# A helical minibinder for an archaeal SpoVT-AbrB domain protein

The starting design is a 64-residue minibinder with three helices, set against a SpoVT-AbrB domain-containing protein from Archaea.

Target sequence: MQNQQKTVEPLAKFHASVNIKGQLVVPVKDREVFGLKRGDILEIIVRSFDVINGKIHIKKRAYILVRLSSKGLITIPEEVRRELGISPGDTVEVLLVGFHKFDELVTEKGKQIAKLIQANTHMRLITSEEEKTIIEKSRTYYV

Starting binder: GDEERKRLKELKERGSKIAEYVFNNGTEEERKAFLDAMRDALGIKESVKEKKLQRFVEVLLALI

Backbone model:
């Protein structure tokens, strides 16, 4: 019997490998769908996980704010990688839950604030219930 | 540097206290006044509608 539950879906969900510099690629299709460009500010949830006996076990979740580079990369800060137990070469699951188009958002004065965001680690470790709330608020705003 | 980090900390501390009040218990007039002040402080374009401004402010203050 299929029990239909309301699902809480992020704007995009993908798996990506983290390189030695802590960077991962946001898939081209996801960037195209939302018109994401260099400098745009992304809200993401990063999930670390293990596969145990053929089942996915989510270990930790971090809600972070990052900026998209010209190569379609985002950088997971070292502190976040340490908290989530992410090593180079590991695959993480990434949930896109918000974005802020730099060109449409800020004046020249506001560019200084964007640089400060880039220069600082911004993260919260979250529970599965907090994740659900973040995704629900995201959908209310974007969908 | 250290000066930029200090400015971010001050923005978060002052803004977060006001934001908590106005978004949870404030009048619509108080909320608009706060968001207008944040628009100016953060350098957000006037073309950005209030709903989008509020979303950005809430996310920024929660994470910086």
């Amino acid at each position: 019997m299929q029990n239909q539950q309301k699902t809480v879906e992020p704007l995009a969900k993908f798996h990506a490998s983290v390189n030695i510099k802590g960077q991962l690629v946001v898939p081209v299709k996801d960037r195209e769908v939302f018109g994401l460009k260099r400098g745009d500010i992304l809200e993401i949830i990063v999930r670390s996980f293990d596969v145990i006996n053929g089942k996915i076990h989510i270990k930790k979740r971090a809600y972070i704010l990052v900026r998209l580079s010209s190569k379609g990369l985002i950088t997971i800060p070292e502190e976040v990688r340490r908290e989530l137990g992410i090593s180079p070469g590991d695959t993480v699951e990434v949930l896109l839950v918000g974005f802020h188009k730099f060109d449409e958002l800020v004046t020249e004065k506001g560019k200084q604030i964007a640089k400060l965001i880039q220069a600082n680690t911004h993260m919260r470790l979250i529970t599965s219930e907090e994740e659900k709330t973040i995704i629900e608020k995201s959908r209310t705003y974007y969908v | 540097g250290d000066e930029e980090r200090k400015r971010l900390k001050e923005l978060k501390e002052r803004g977060s206290k006001i934001a908590e009040y106005v978004f949870n218990n404030g009048t619509e007039e108080e909320r608009k006044a706060f968001l207008d002040a944040m628009r100016d402080a953060l350098g957000i374009k006037e073309s950005v509608k209030e709903k989008k401004l509020q979303r950005f402010v809430e996310v920024l203050l929660a994470l910086i």

The binder's first two helices touch a target helix bearing Lys109, Ile113 and Leu116. In the loop that follows, binder Gly43 and Lys45 form backbone hydrogen bonds with target Thr107 and Leu105. The third helix lies across the target's strands, where binder Arg55 pairs with target Glu43.

All structures and outcomes here come from prediction, not experiment, and real binding may differ.

## Phe56 to Ser

Changing Phe56 to Ser is predicted to improve binding. The ring, on the third helix, rests against target Ile41, His100 and Leu105, whereas serine only grazes the last two. Binder Val59 shifts from target Glu43 to Ile41 and His100, so repacking may explain the gain. This mutant becomes the current lead.

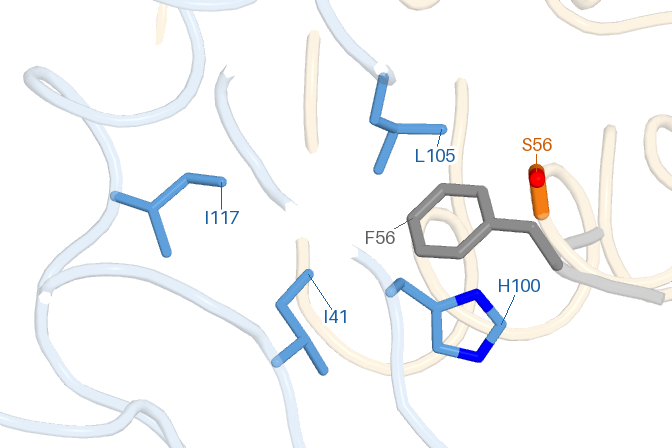
Phe56 to Ser near target Ile41, His100 and Leu105, with the old side chain gray, the new one orange and target residues blue. In every panel, a dashed line is a polar contact in that particular model; the text follows the consensus of the predictions, so the two can differ.

## Val48 to Ile and Leu63 to Phe

With Val48 to Ile and Leu63 to Phe, the mutant is a far poorer predicted binder. In the lead, loop residue Val48 touches target Leu105, and Leu63 meets target Ile41 and Leu65. No reliable complex emerges, and either larger side chain could be responsible.

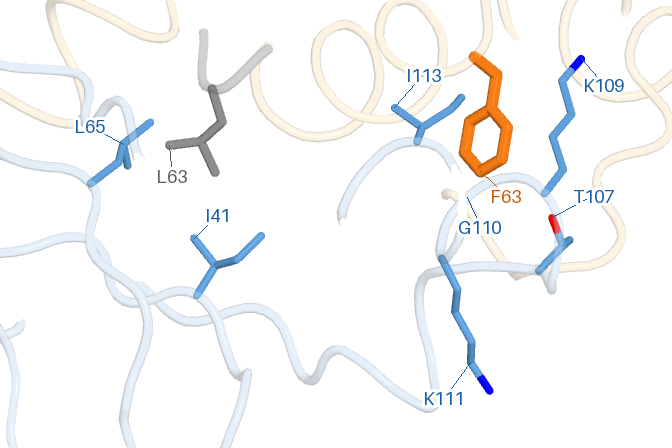
Leu63 to Phe, overlaid on the earlier pose near target Ile41 and Leu65.

## Lys52 to Arg

Substituting Arg for Lys52 is predicted to impair binding severely. The lysine, on the third helix, lies against target Tyr141. Arginine keeps the charge, yet the binder's placement becomes uncertain, perhaps because the broader tip fits poorly.

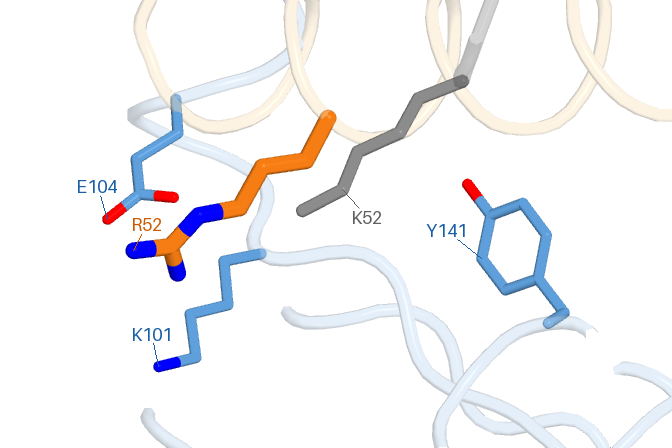
Lys52 to Arg, overlaid on the earlier pose near target Glu104 and Tyr141.

## Ala62 to Leu

Ala62 to Leu is predicted to be helpful. Near the end of the third helix, alanine touches only target His122, while leucine also reaches target Leu65, probably burying more nonpolar surface. Binder Leu63 gains contact with target Thr121 and a backbone hydrogen bond to Asn120. The substitution is carried forward.

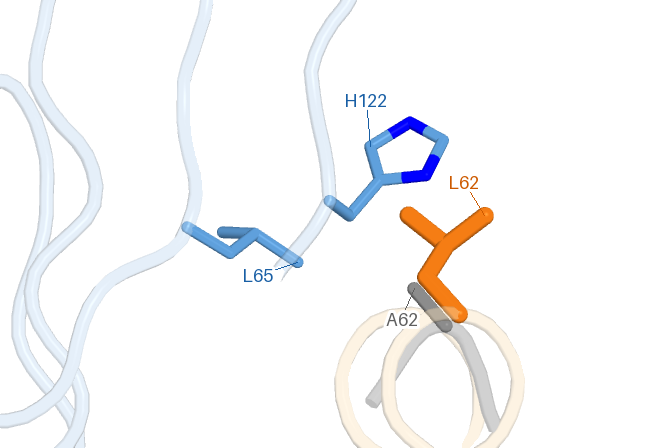
Ala62 to Leu beside target Leu65 and His122.

## Arg55 to Tyr

Arg55 to Tyr gives a much poorer predicted binder. In the current lead, this arginine forms a salt bridge with target Glu43, hydrogen-bonds to Tyr63 and leans on Tyr141. Tyrosine cannot supply the charge, and the model finds no convincing pose.

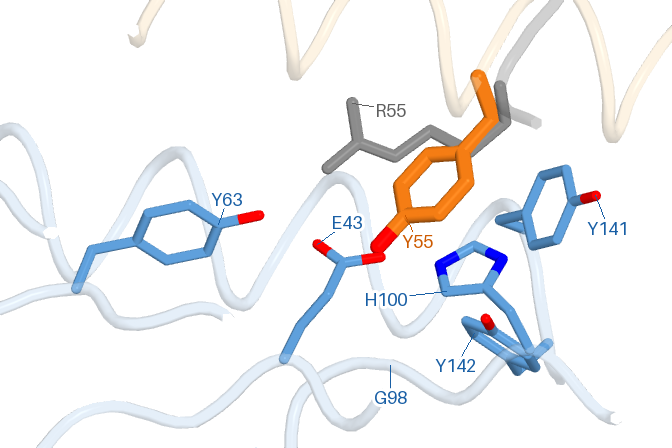
Arg55 to Tyr, overlaid on the earlier pose near target Glu43, Tyr63 and Tyr141.

## Arg55 to Lys

Replacing Arg55 with Lys is predicted to be very harmful. The salt bridge to target Glu43 survives, but the contacts with target Tyr63 and Tyr141 vanish. Charge alone seems insufficient: arginine's flat guanidinium group can serve several partners at once.

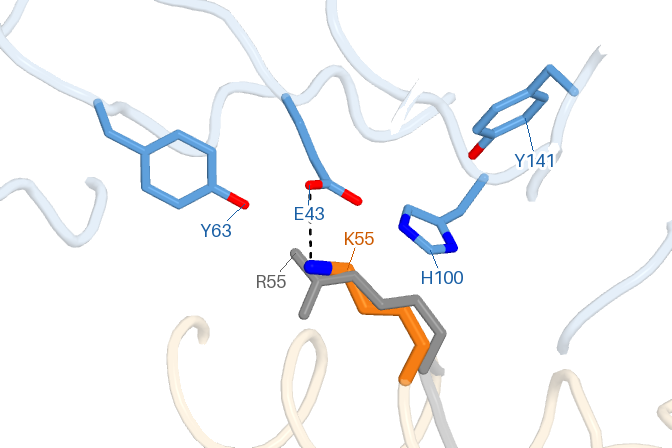
Arg55 to Lys among target Glu43, Tyr63 and Tyr141.

## Leu62 to Tyr and Ile64 to Val

Together, Leu62 to Tyr and Ile64 to Val are predicted to impair binding greatly. Tyrosine still meets target Leu65 and His122, but the binder's terminal residue moves from target Ile117 to Tyr63. Binder Leu63 also loses target Asn120 and Thr121, suggesting that one or both substitutions unseat the helix end.

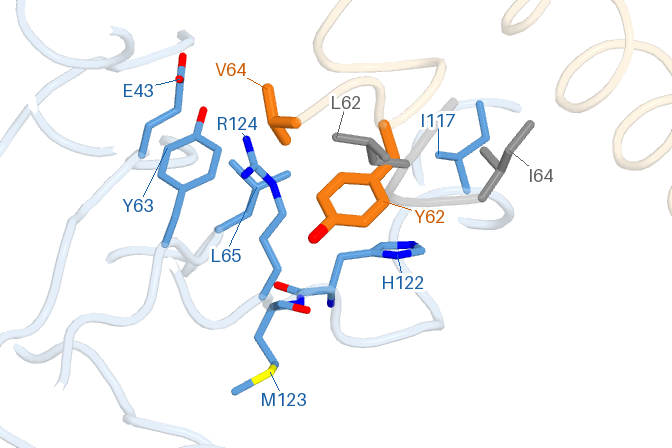
Leu62 to Tyr and Ile64 to Val near target Tyr63, Leu65, Ile117 and His122.

## Leu62 to Asn

The Leu62 to Asn mutant is a far poorer predicted binder. Asparagine keeps the same target neighbours, Leu65 and His122, but a polar amide is probably a poor match for this greasy patch. Packing also lapses between binder Arg55 and target Tyr141, and between binder Leu63 and target Thr121.

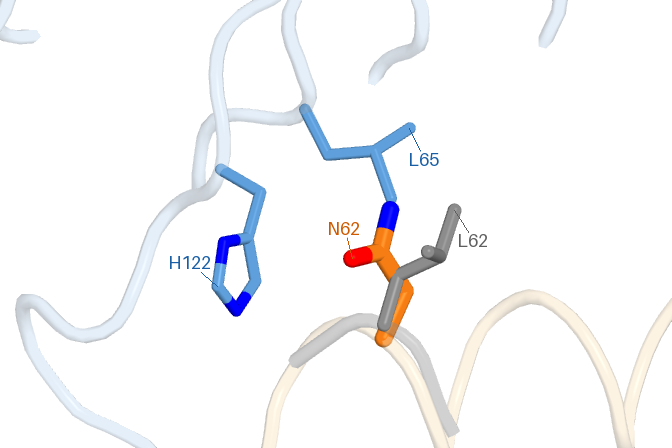
Leu62 to Asn beside target Leu65 and His122.

## Ala41 to Val and Ser56 to Gly

Combining Ala41 to Val with Ser56 to Gly is predicted to do considerable harm. On the second helix, valine, like alanine, only brushes target Lys109 and Ile113. Glycine gives up serine's contact with target Leu105, and binder Leu63 loses target Asn120 and Thr121. Both new residues favor helices less, though their effects cannot be separated.

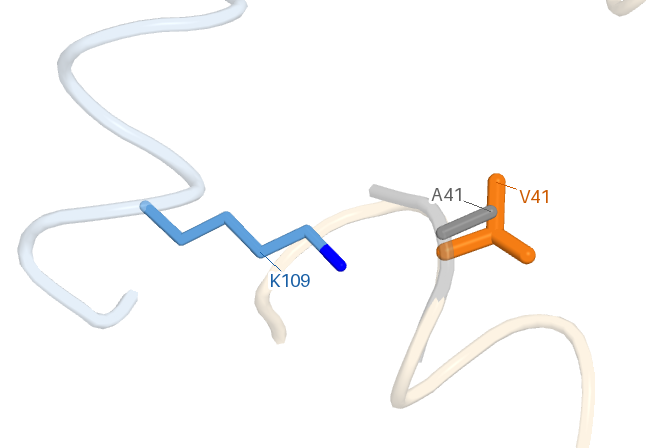
Ala41 to Val beside target Lys109.

## Asp40 to Glu and Arg55 to Asn

Predicted binding is greatly impaired by Asp40 to Glu with Arg55 to Asn. Asp40, on the second helix, bonds to target Lys109 through its backbone, which glutamate could in principle preserve. Short, neutral asparagine cannot reproduce arginine's salt bridge and is the likelier cause, but no dependable pose is available to check.

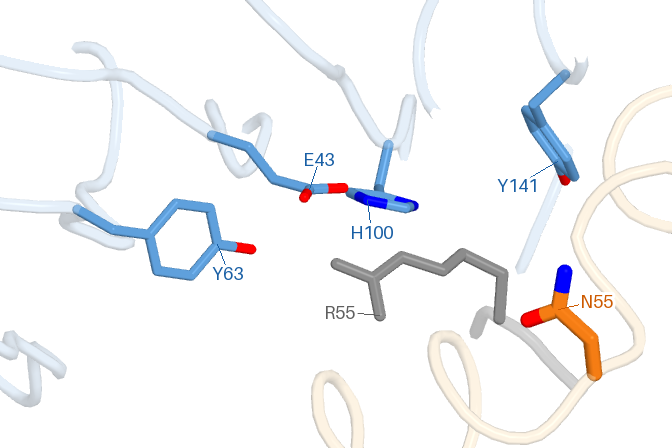
Arg55 to Asn, overlaid on the earlier pose near target Glu43, Tyr63 and Tyr141.

## Gly43 to Phe and Leu62 to Met

Gly43 to Phe with Leu62 to Met yields a much poorer predicted binder. In the lead, the glycine backbone bonds to target Thr107, and Leu62 covers target Leu65 and His122. The mutant has no well-defined placement. A ring may distort the loop, although methionine could also contribute.

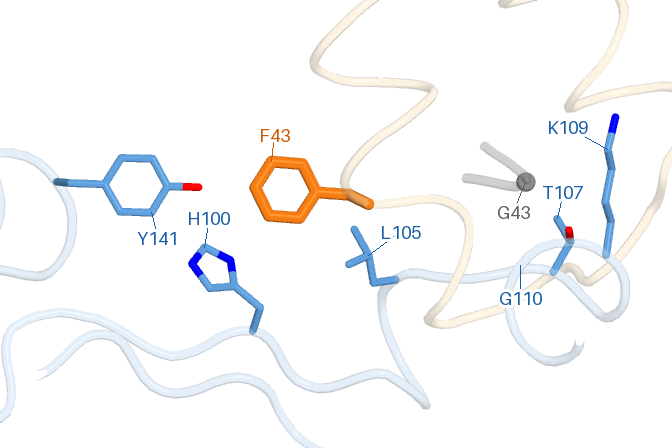
Gly43 to Phe, overlaid on the earlier pose near target Leu105, Thr107 and Lys109.

## Ile44 to Val

Shortening Ile44 to Val is predicted to be highly harmful. This loop residue only skims target Leu105, Val106 and Thr107, yet the mutant cannot be placed with confidence. Such light contacts do not explain the loss; isoleucine may help shape the binder's loop.

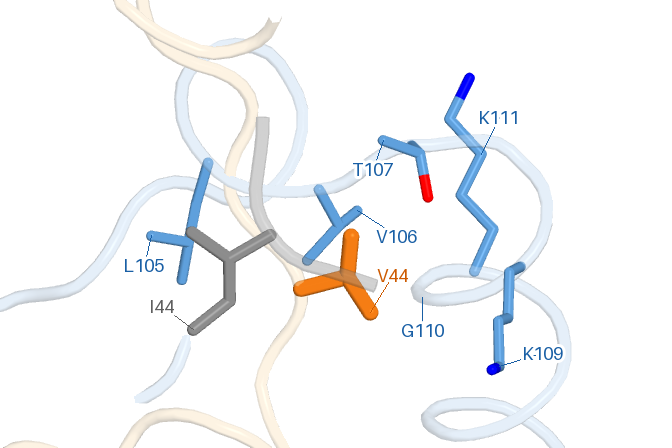
Ile44 to Val, overlaid on the earlier pose near target Leu105, Val106 and Thr107.

## Ser56 to Phe and Leu63 to Met

Ser56 to Phe together with Leu63 to Met makes a better predicted binder. Where serine touches only target Leu105, the restored ring also meets His100, Phe102 and Val106. Flexible methionine trades target Ile41 for Arg67 while retaining Leu65, Thr121 and the backbone bond to Asn120. Binder Arg5 gains a hydrogen bond to the backbone of target Leu116.

Neither substitution can be credited alone. Since removing Phe56 helped earlier, its value may depend on the surrounding helix. Both substitutions enter the current lead.

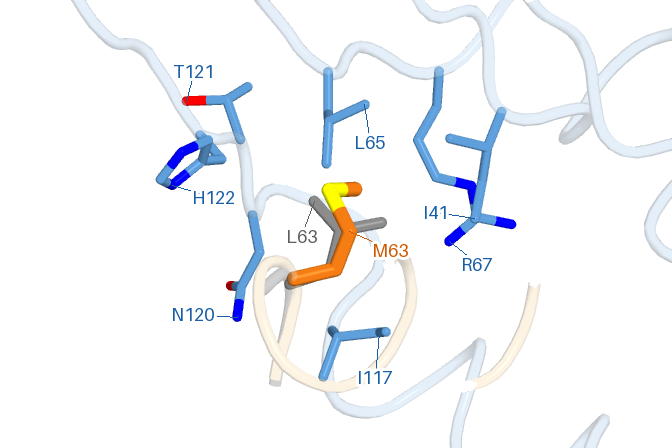
Leu63 to Met among target Ile41, Leu65, Arg67, Asn120 and Thr121.

## Arg5 to Tyr and Gly15 to Ala

The pair Arg5 to Tyr and Gly15 to Ala, both in the first helix, is predicted to impair binding sharply. Tyrosine abandons arginine's packing and hydrogen bond at target Leu116 and lies against Asn120, to which binder Met63 no longer bonds. Position 15 has no lasting target contact either way, but an effect on the binder's fold remains possible.

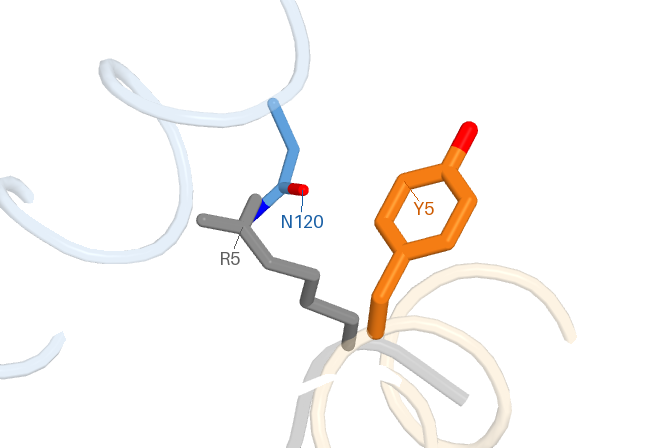
Arg5 to Tyr beside target Asn120, with the earlier binder overlaid on the new pose.

## Gly43 to Ser

Gly43 to Ser is predicted to be very harmful. The backbone bonds to target Thr107 persist, but binder Arg5, Asp40 and Arg55 lose their hydrogen bonds to target Leu116, Lys109 and Tyr63, respectively. Even a small side chain may alter this loop enough to shift the helices.

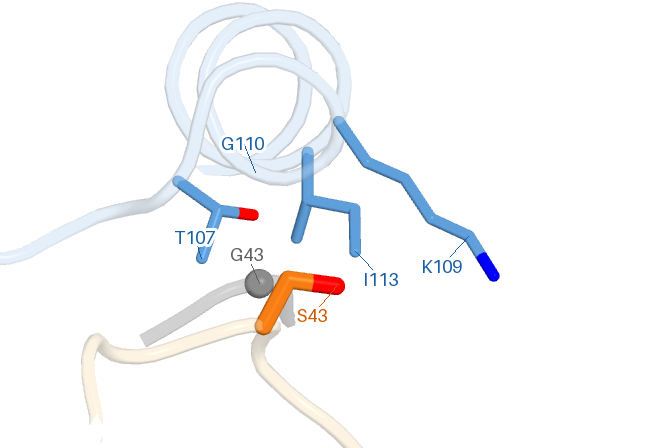
Gly43 to Ser near target Thr107, Lys109 and Ile113.

## Arg55 to Glu

With Arg55 changed to Glu, the design is a far poorer predicted binder. Charge reversal replaces the attraction to target Glu43 with likely repulsion, and no credible pose results.

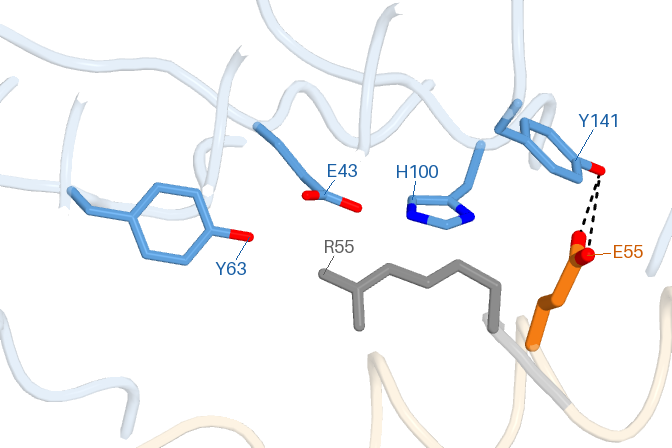
Arg55 to Glu near target Glu43, Tyr63 and Tyr141.

## The best design and what the target favors

The best design carries Ala62 to Leu and Leu63 to Met, with Phe56 restored. It is a far better predicted binder than the start, and its interface is modelled with confidence.

Final binder: GDEERKRLKELKERGSKIAEYVFNNGTEEERKAFLDAMRDALGIKESVKEKKLQRFVEVLLLMI

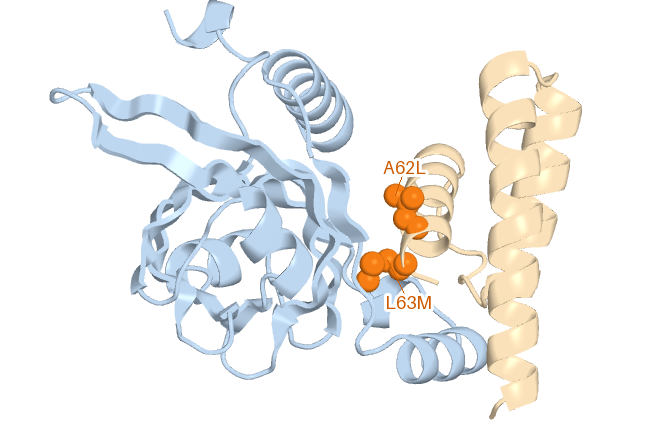
The final complex, with the target pale blue, the binder pale orange and side chains that differ from the start as orange spheres.

The predictions favor arginine at binder position 55, where it joins target Glu43, Tyr63 and Tyr141; even lysine falls short. They also favor a nonpolar third-helix face, with Val59 and Leu62 against target Leu65. Phe56 and Met63 do well together on that face, although serine at 56 is preferred in the starting background.

The loop is best left with Gly43 and Ile44, and with the Lys45 backbone paired to target Leu105. Lys52 suits target Tyr141, and Arg5 appears useful at target Leu116. The changes to avoid are replacing Arg55, adding a side chain at 43 and putting a polar amide at 62. Even conservative exchanges at 44 and 52 carry large predicted costs.